Side-chain swaps in a minibinder against an archaeal thioesterase

The target was a thioesterase from Archaea, or possibly one domain of it: MSTDVSDVSDDSDYDYEVELEVRLRDIDFMGHVNNATYATYLEQAREAFFRDALGVSLVDTGTVLVNLEIDYVRPIAADSDVTVAVDVPELGDSSLPLEYEIRADGRRAATASTVQVVRDPDTGDSVPLPDEWRSRIETHWE

The starting binder had the sequence: SLIAAAERRAEEYRRIAEAYGPMLASGDPRIEALYLQYRAYTRPYRLLVRSLKRAGSRGEQEAVVREFDEVLAEMERQWAQ

Computed backbone of the complex, before any changes:
Amino acid sequence: MSTDVSDVSDDSDYDYEVELEVRLRDIDFMGHVNNATYATYLEQAREAFFRDALGVSLVDTGTVLVNLEIDYVRPIAADSDVTVAVDVPELGDSSLPLEYEIRADGRRAATASTVQVVRDPDTGDSVPLPDEWRSRIETHWE
Amino acid sequence: SLIAAAERRAEEYRRIAEAYGPMLASGDPRIEALYLQYRAYTRPYRLLVRSLKRAGSRGEQEAVVREFDEVLAEMERQWAQ
């Protein structure tokens, strides 16, 4: 019986990973990463994903984050090696859902999801995702 | 060196926490608090070591130490409450 089965992440569901640095200012008085910082890690992973998979800077995309959910599984110790795995489950017409797993030393620390939409800056209406994003995601990061 | 000093501090705090570990069976909340406090200090010192090793210059190492001192001071204040 393996003692680490319940906490081992399942990499088969995620095609993109990025390593992140824990910073001294991220830690709380218990020596763990602050819970609010998990959202920052998701944003960093999202930025990396946009750059690597879509070839664009997240801030230049016109996307708006409309949903964020985090399920906390275990604390991240300050001295952990942190990675975030990212997956695109199914593209919407105007929405880009992302799913995440935050790992500390190879073990699941949190799961999360976000939804972003692209909006016309003048009208505020949702607009379709750029065709190039759909093509790149389906071809390269499936 | 700064790295060696940080490593010694990390190990010192780990050993203190380890000494309290067997005493947790008593159920005494003061022992639990001491265990948690010393364990809490160990990991930031290990992160300090990692941060110092990543720093590319003496100036960067000094900045890392200043940031660490602020984090440690805040931790000490919260544990004192």

All structures and outcomes were computed, and none was measured by experiment.

The first candidate carried W79R in binder helix 3, where the tryptophan lay against target F29 and M30 and hydrogen-bonded to the F29 backbone. It was a weaker predicted hit than the starting design, the incumbent at that point. No reliable binding mode emerged, but arginine was probably a poor substitute for a broad ring against two nonpolar side chains.

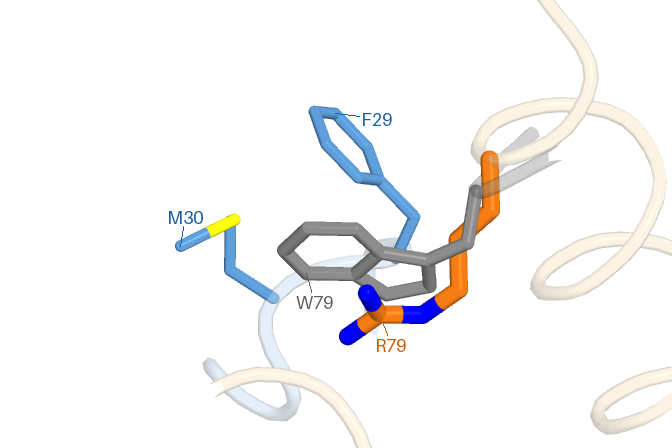
W79R beside target F29 and M30, with the old side chain gray, the new one orange and target residues blue. These views use one predicted model apiece and draw its polar contacts as dashes; the discussion ignores those that don't recur across predictions.

The next candidate combined R43F in helix 2 with M75Q in helix 3, replacing residues that touched target A77 and F29, respectively. It was predicted to bind far worse. The complex could not be modelled with confidence, and the effects of the two swaps could not be separated.

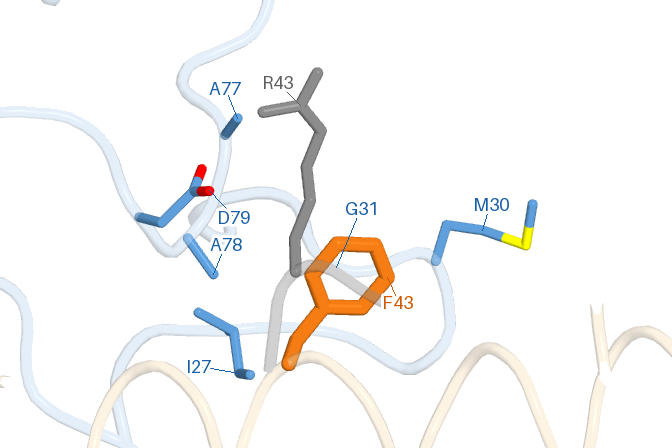
R43F with target I27, M30, G31, A77, A78 and D79.

R43Y alone replaced the same arginine beside target A77. Predicted affinity was similar to the incumbent's, and the swap was not kept. The tyrosine touched target G31, H32, A77 and A78, while binder P44 lost contact with G31, so the gain and loss may have cancelled.

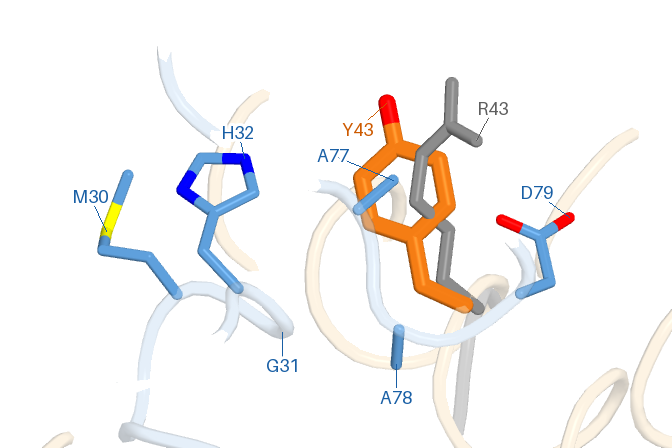
R43Y with target M30, G31, H32, A77, A78 and D79.

V64L lengthened a helix 3 residue that only grazed target L24. This binder was a stronger predicted hit and became the incumbent. The contacts did not explain the gain: the leucine also just grazed L24, binder R46 lost its salt bridge to target D79, and binder R54 lost its packing against target E21.

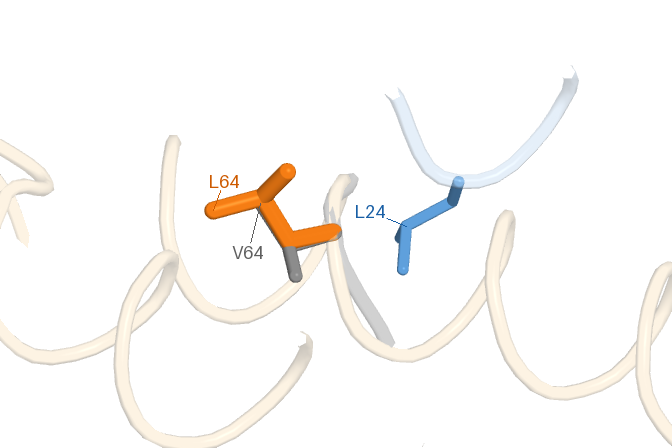
V64L beside target L24.

L48V shortened a helix 2 residue that also made marginal contact with target L24. The binder ended up binding far worse in the prediction, with no dependable placement on the target. Valine is smaller and less suited to helices, so it may have undermined the binder's own fold.

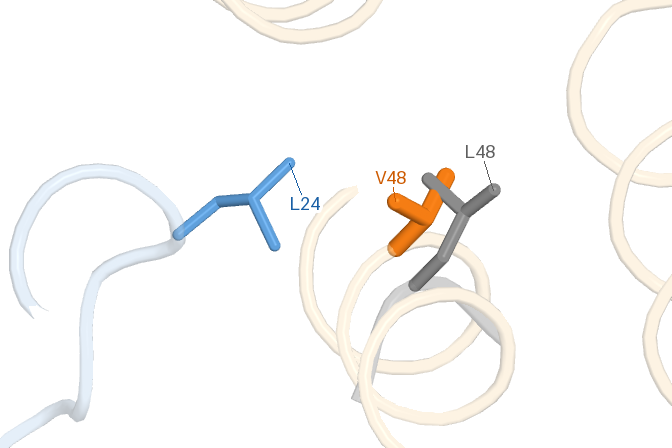
L48V beside target L24.

R54S replaced the helix 2 arginine that formed a salt bridge with target E21. Computed affinity was similar, and the incumbent stayed. Serine made no lasting contact with the target, suggesting that the bridge contributed little.

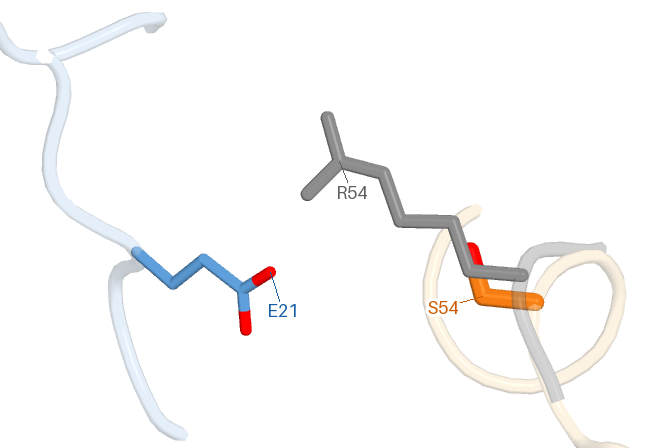
R54S beside target E21.

L64F and V71F put aromatic rings in helix 3, where L64 skimmed target L24 and V71 rested against it. The candidate was a far weaker predicted hit. Both rings met L24, F71 reached target I27, and binder R46 regained its bridge. However, binder P44 lost contact with I27, and binder E67 lost its salt bridge to target R25. The added bulk may have shifted the helices out of their better fit.

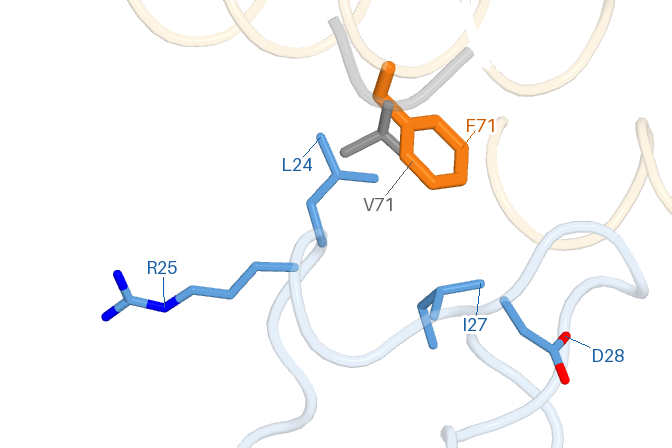
V71F with target L24, R25, I27 and D28.

R46N changed a helix 2 arginine lying against target D79. The binder was expected to bind about as well as before, and the swap was set aside. Asparagine kept the contact and hydrogen-bonded to D79, so a neutral polar group appeared sufficient.

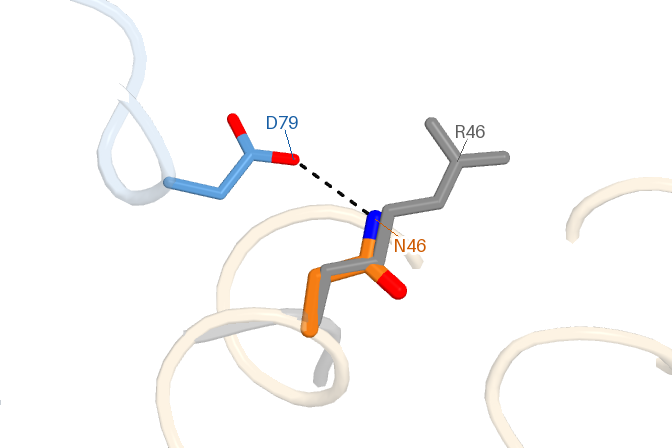
R46N beside target D79.

M75L replaced the helix 3 methionine that rested on target F29. Predicted affinity was far lower. Leucine still touched F29, so the contacts offered no clear explanation. The flexible, unbranched methionine may have fitted the ring in a way that leucine could not.

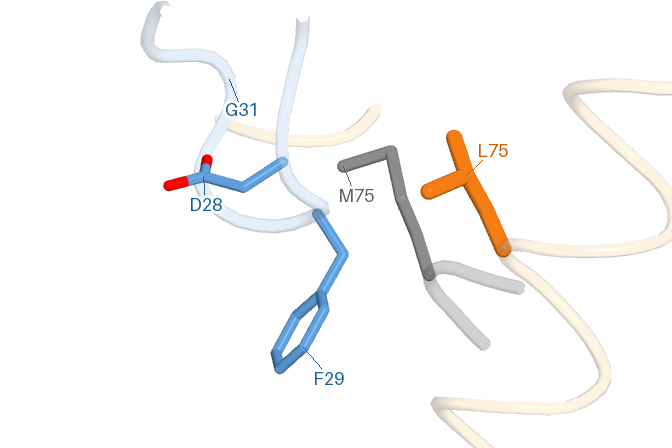
M75L with target D28, F29 and G31.

R54E reversed the charge of the arginine paired with target E21. The candidate was a comparable hit by computation and was not retained. The two glutamates sat close together at no evident cost, which, like R54S, suggested that charge mattered little at this position.

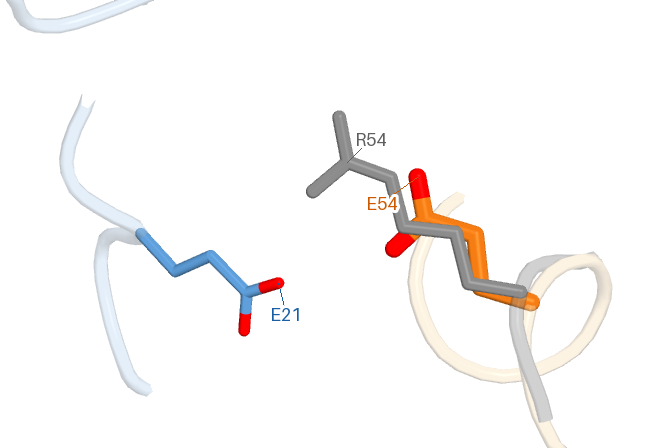
R54E beside target E21.

E76D shortened a helix 3 residue that had no persistent target contact. Modelled binding stayed about the same, and the incumbent stood. Aspartate likewise stayed clear of the target, and the contact shifts elsewhere appeared to have little net effect.

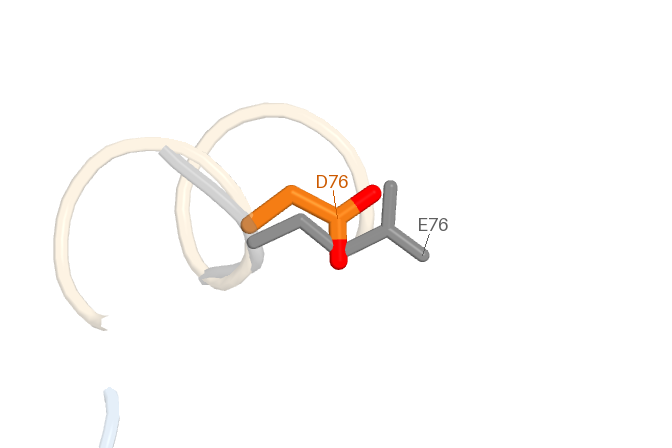
E76D, with no target residue near enough to be drawn.

R39M and S51L changed two helix 2 residues, neither in regular contact with the target. Predicted affinity was higher, and both joined V64L in the incumbent. L51 lay against target E21 and L24, while M39 stayed off the interface. Binder L36 also reached target M30, and binder R43 gained contact with target H32 and a hydrogen bond to the M30 backbone. Extra nonpolar cover for L24 was a plausible cause, although neither swap was tested alone.

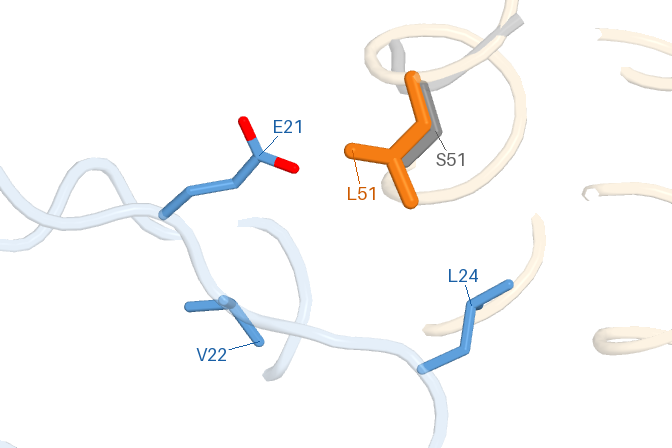
S51L with target E21, V22 and L24.

E67G and F68I altered helix 3 neighbours that both touched target L24, with E67 also forming a salt bridge to target R25. The binder was a weaker predicted hit than the new incumbent. Both replacements only brushed L24, and the bridge was gone. Lost packing, lost charge pairing and glycine's tendency to loosen helices could each have contributed.

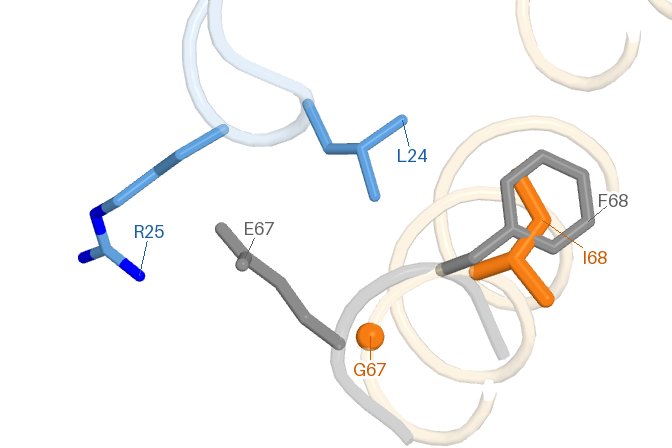
E67G and F68I with target L24 and R25.

Q78A trimmed a helix 3 glutamine that touched target F29. The candidate was predicted to bind about as well as before and was not carried forward. Alanine still reached F29, implying that the amide was dispensable.

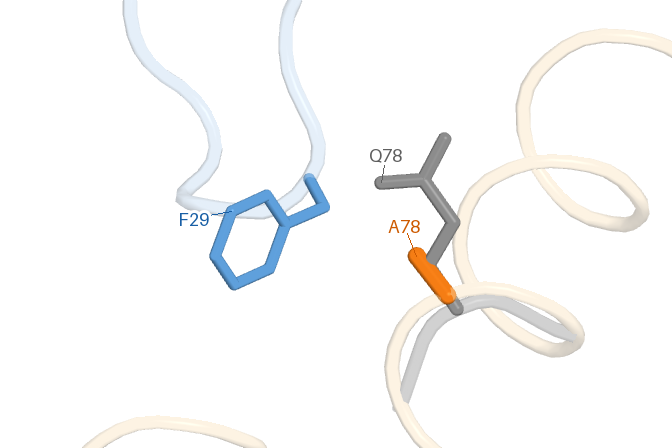
Q78A beside target F29.

E67M and Q78V replaced the glutamate beside target L24 and R25 and the glutamine beside target F29. Computed affinity was lower. Both new residues kept those neighbours, but methionine could not form the salt bridge, and binder R43 lost its backbone bond to target M30 and its packing against target G31 and H32. The result again hinted at a role for the R25 bridge without isolating it.

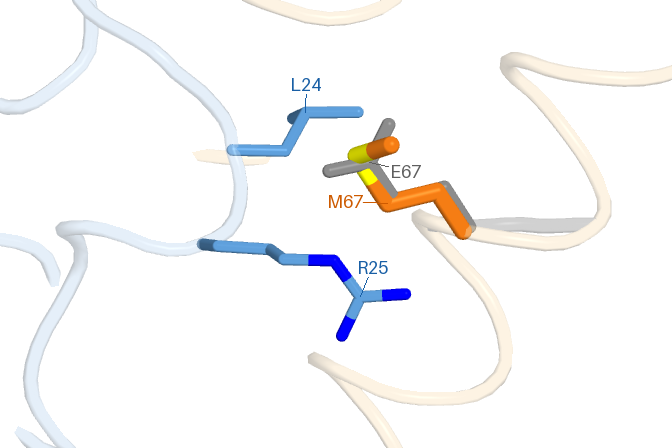
E67M with target L24 and R25.

R43Y was tried again, now that the arginine touched target G31, H32 and A77 and hydrogen-bonded to H32 and the M30 backbone. It gave a comparable predicted hit, and arginine stayed. Tyrosine lay against target G31, H32, A77 and A78, and its ring packing perhaps made up for the lost hydrogen bonds.

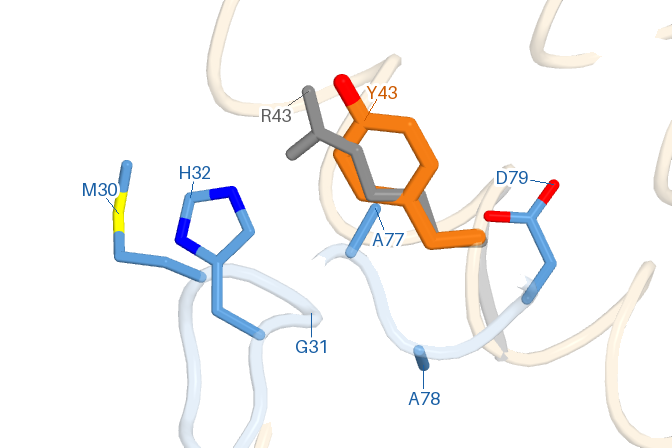
R43Y with target M30, G31, H32, A77, A78 and D79.

L51D replaced the leucine lying against target E21 and L24. Predicted binding ended up far worse. Aspartate gave up the L24 contact and brought a negative charge near E21, while binder R50 lost its hydrogen bonds to the backbone of target D79 and S80. Repulsion and lost nonpolar packing probably unsettled this stretch of helix 2.

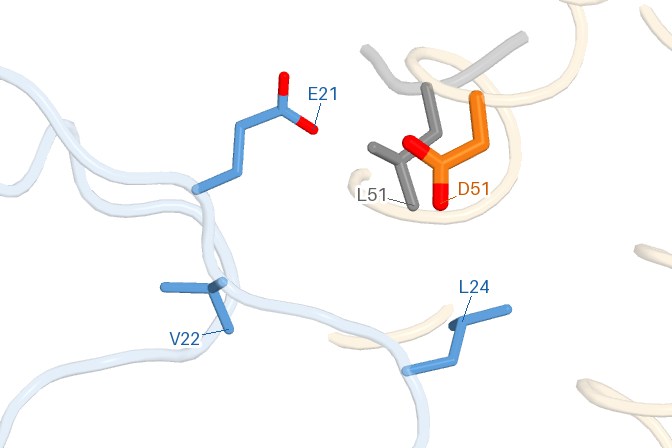
L51D with target E21, V22 and L24.

M75V and W79I changed two helix 3 residues that met target F29, with the tryptophan also covering target M30. Predicted affinity was far lower. Valine still touched F29, but isoleucine scarcely reached it and lost both the backbone hydrogen bond and the M30 contact. As the earlier single swaps had suggested, this patch seemed to need the shapes of the original side chains.

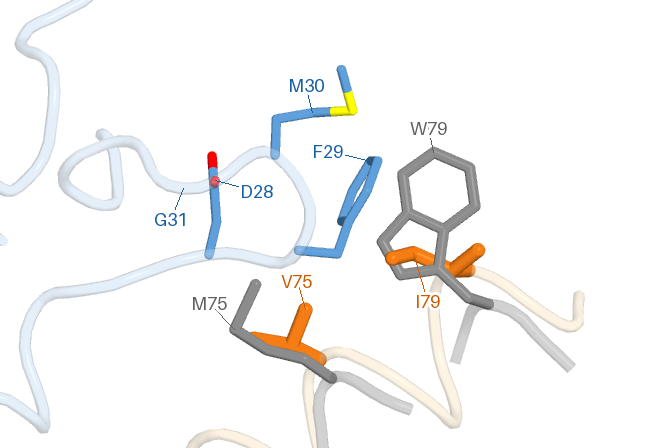
M75V and W79I with target D28, F29, M30 and G31.

P44I replaced a proline within helix 2 that touched target G31. This binder was a stronger predicted hit and became the incumbent. Isoleucine lay against target L24 and I27 instead. It probably buried more of that nonpolar patch, and removing proline may also have steadied the helix.

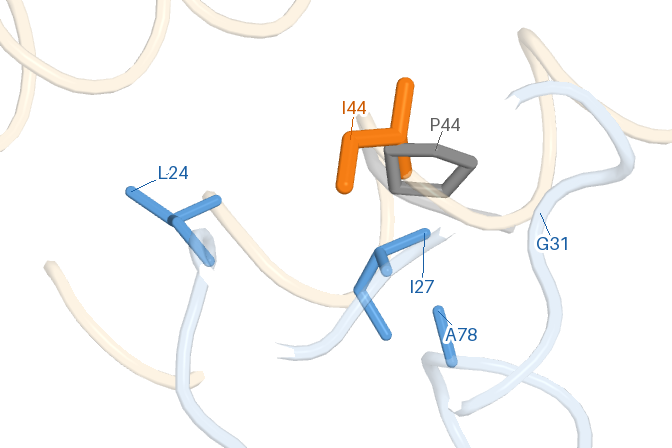
P44I with target L24, I27, G31 and A78.

The best design overall carried R39M, P44I, S51L and V64L, had a confidently modelled interface, and was predicted to bind far better than the start: SLIAAAERRAEEYRRIAEAYGPMLASGDPRIEALYLQYMAYTRIYRLLVRLLKRAGSRGEQEALVREFDEVLAEMERQWAQ

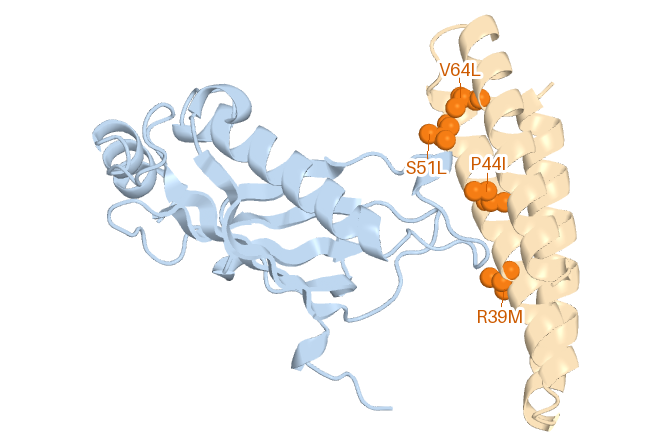
The final complex, with the target pale blue, the binder pale orange and side chains that differ from the start as orange spheres.

Overall, the predictions favored a binder that covered two nonpolar patches. At target L24 and I27, they favored aliphatic residues at binder positions 44, 47, 51 and 71, alongside F68 and a peripheral L64. At target F29 and M30, they favored methionine at binder position 75 and tryptophan, with its backbone hydrogen bond, at 79. The best design also kept binder E67 paired with target R25, and binder R50 bonded to target D79, S80 and D81, although neither was varied alone.

Other binder positions were permissive: 43 accepted tyrosine, 46 asparagine, 54 serine or glutamate, 76 aspartate and 78 alanine. The predictions argued against aspartate at 51, valine at 48, branched side chains at 75, paired aromatic rings at 64 and 71, shrinking 67 and 68 together, and giving up the tryptophan at 79.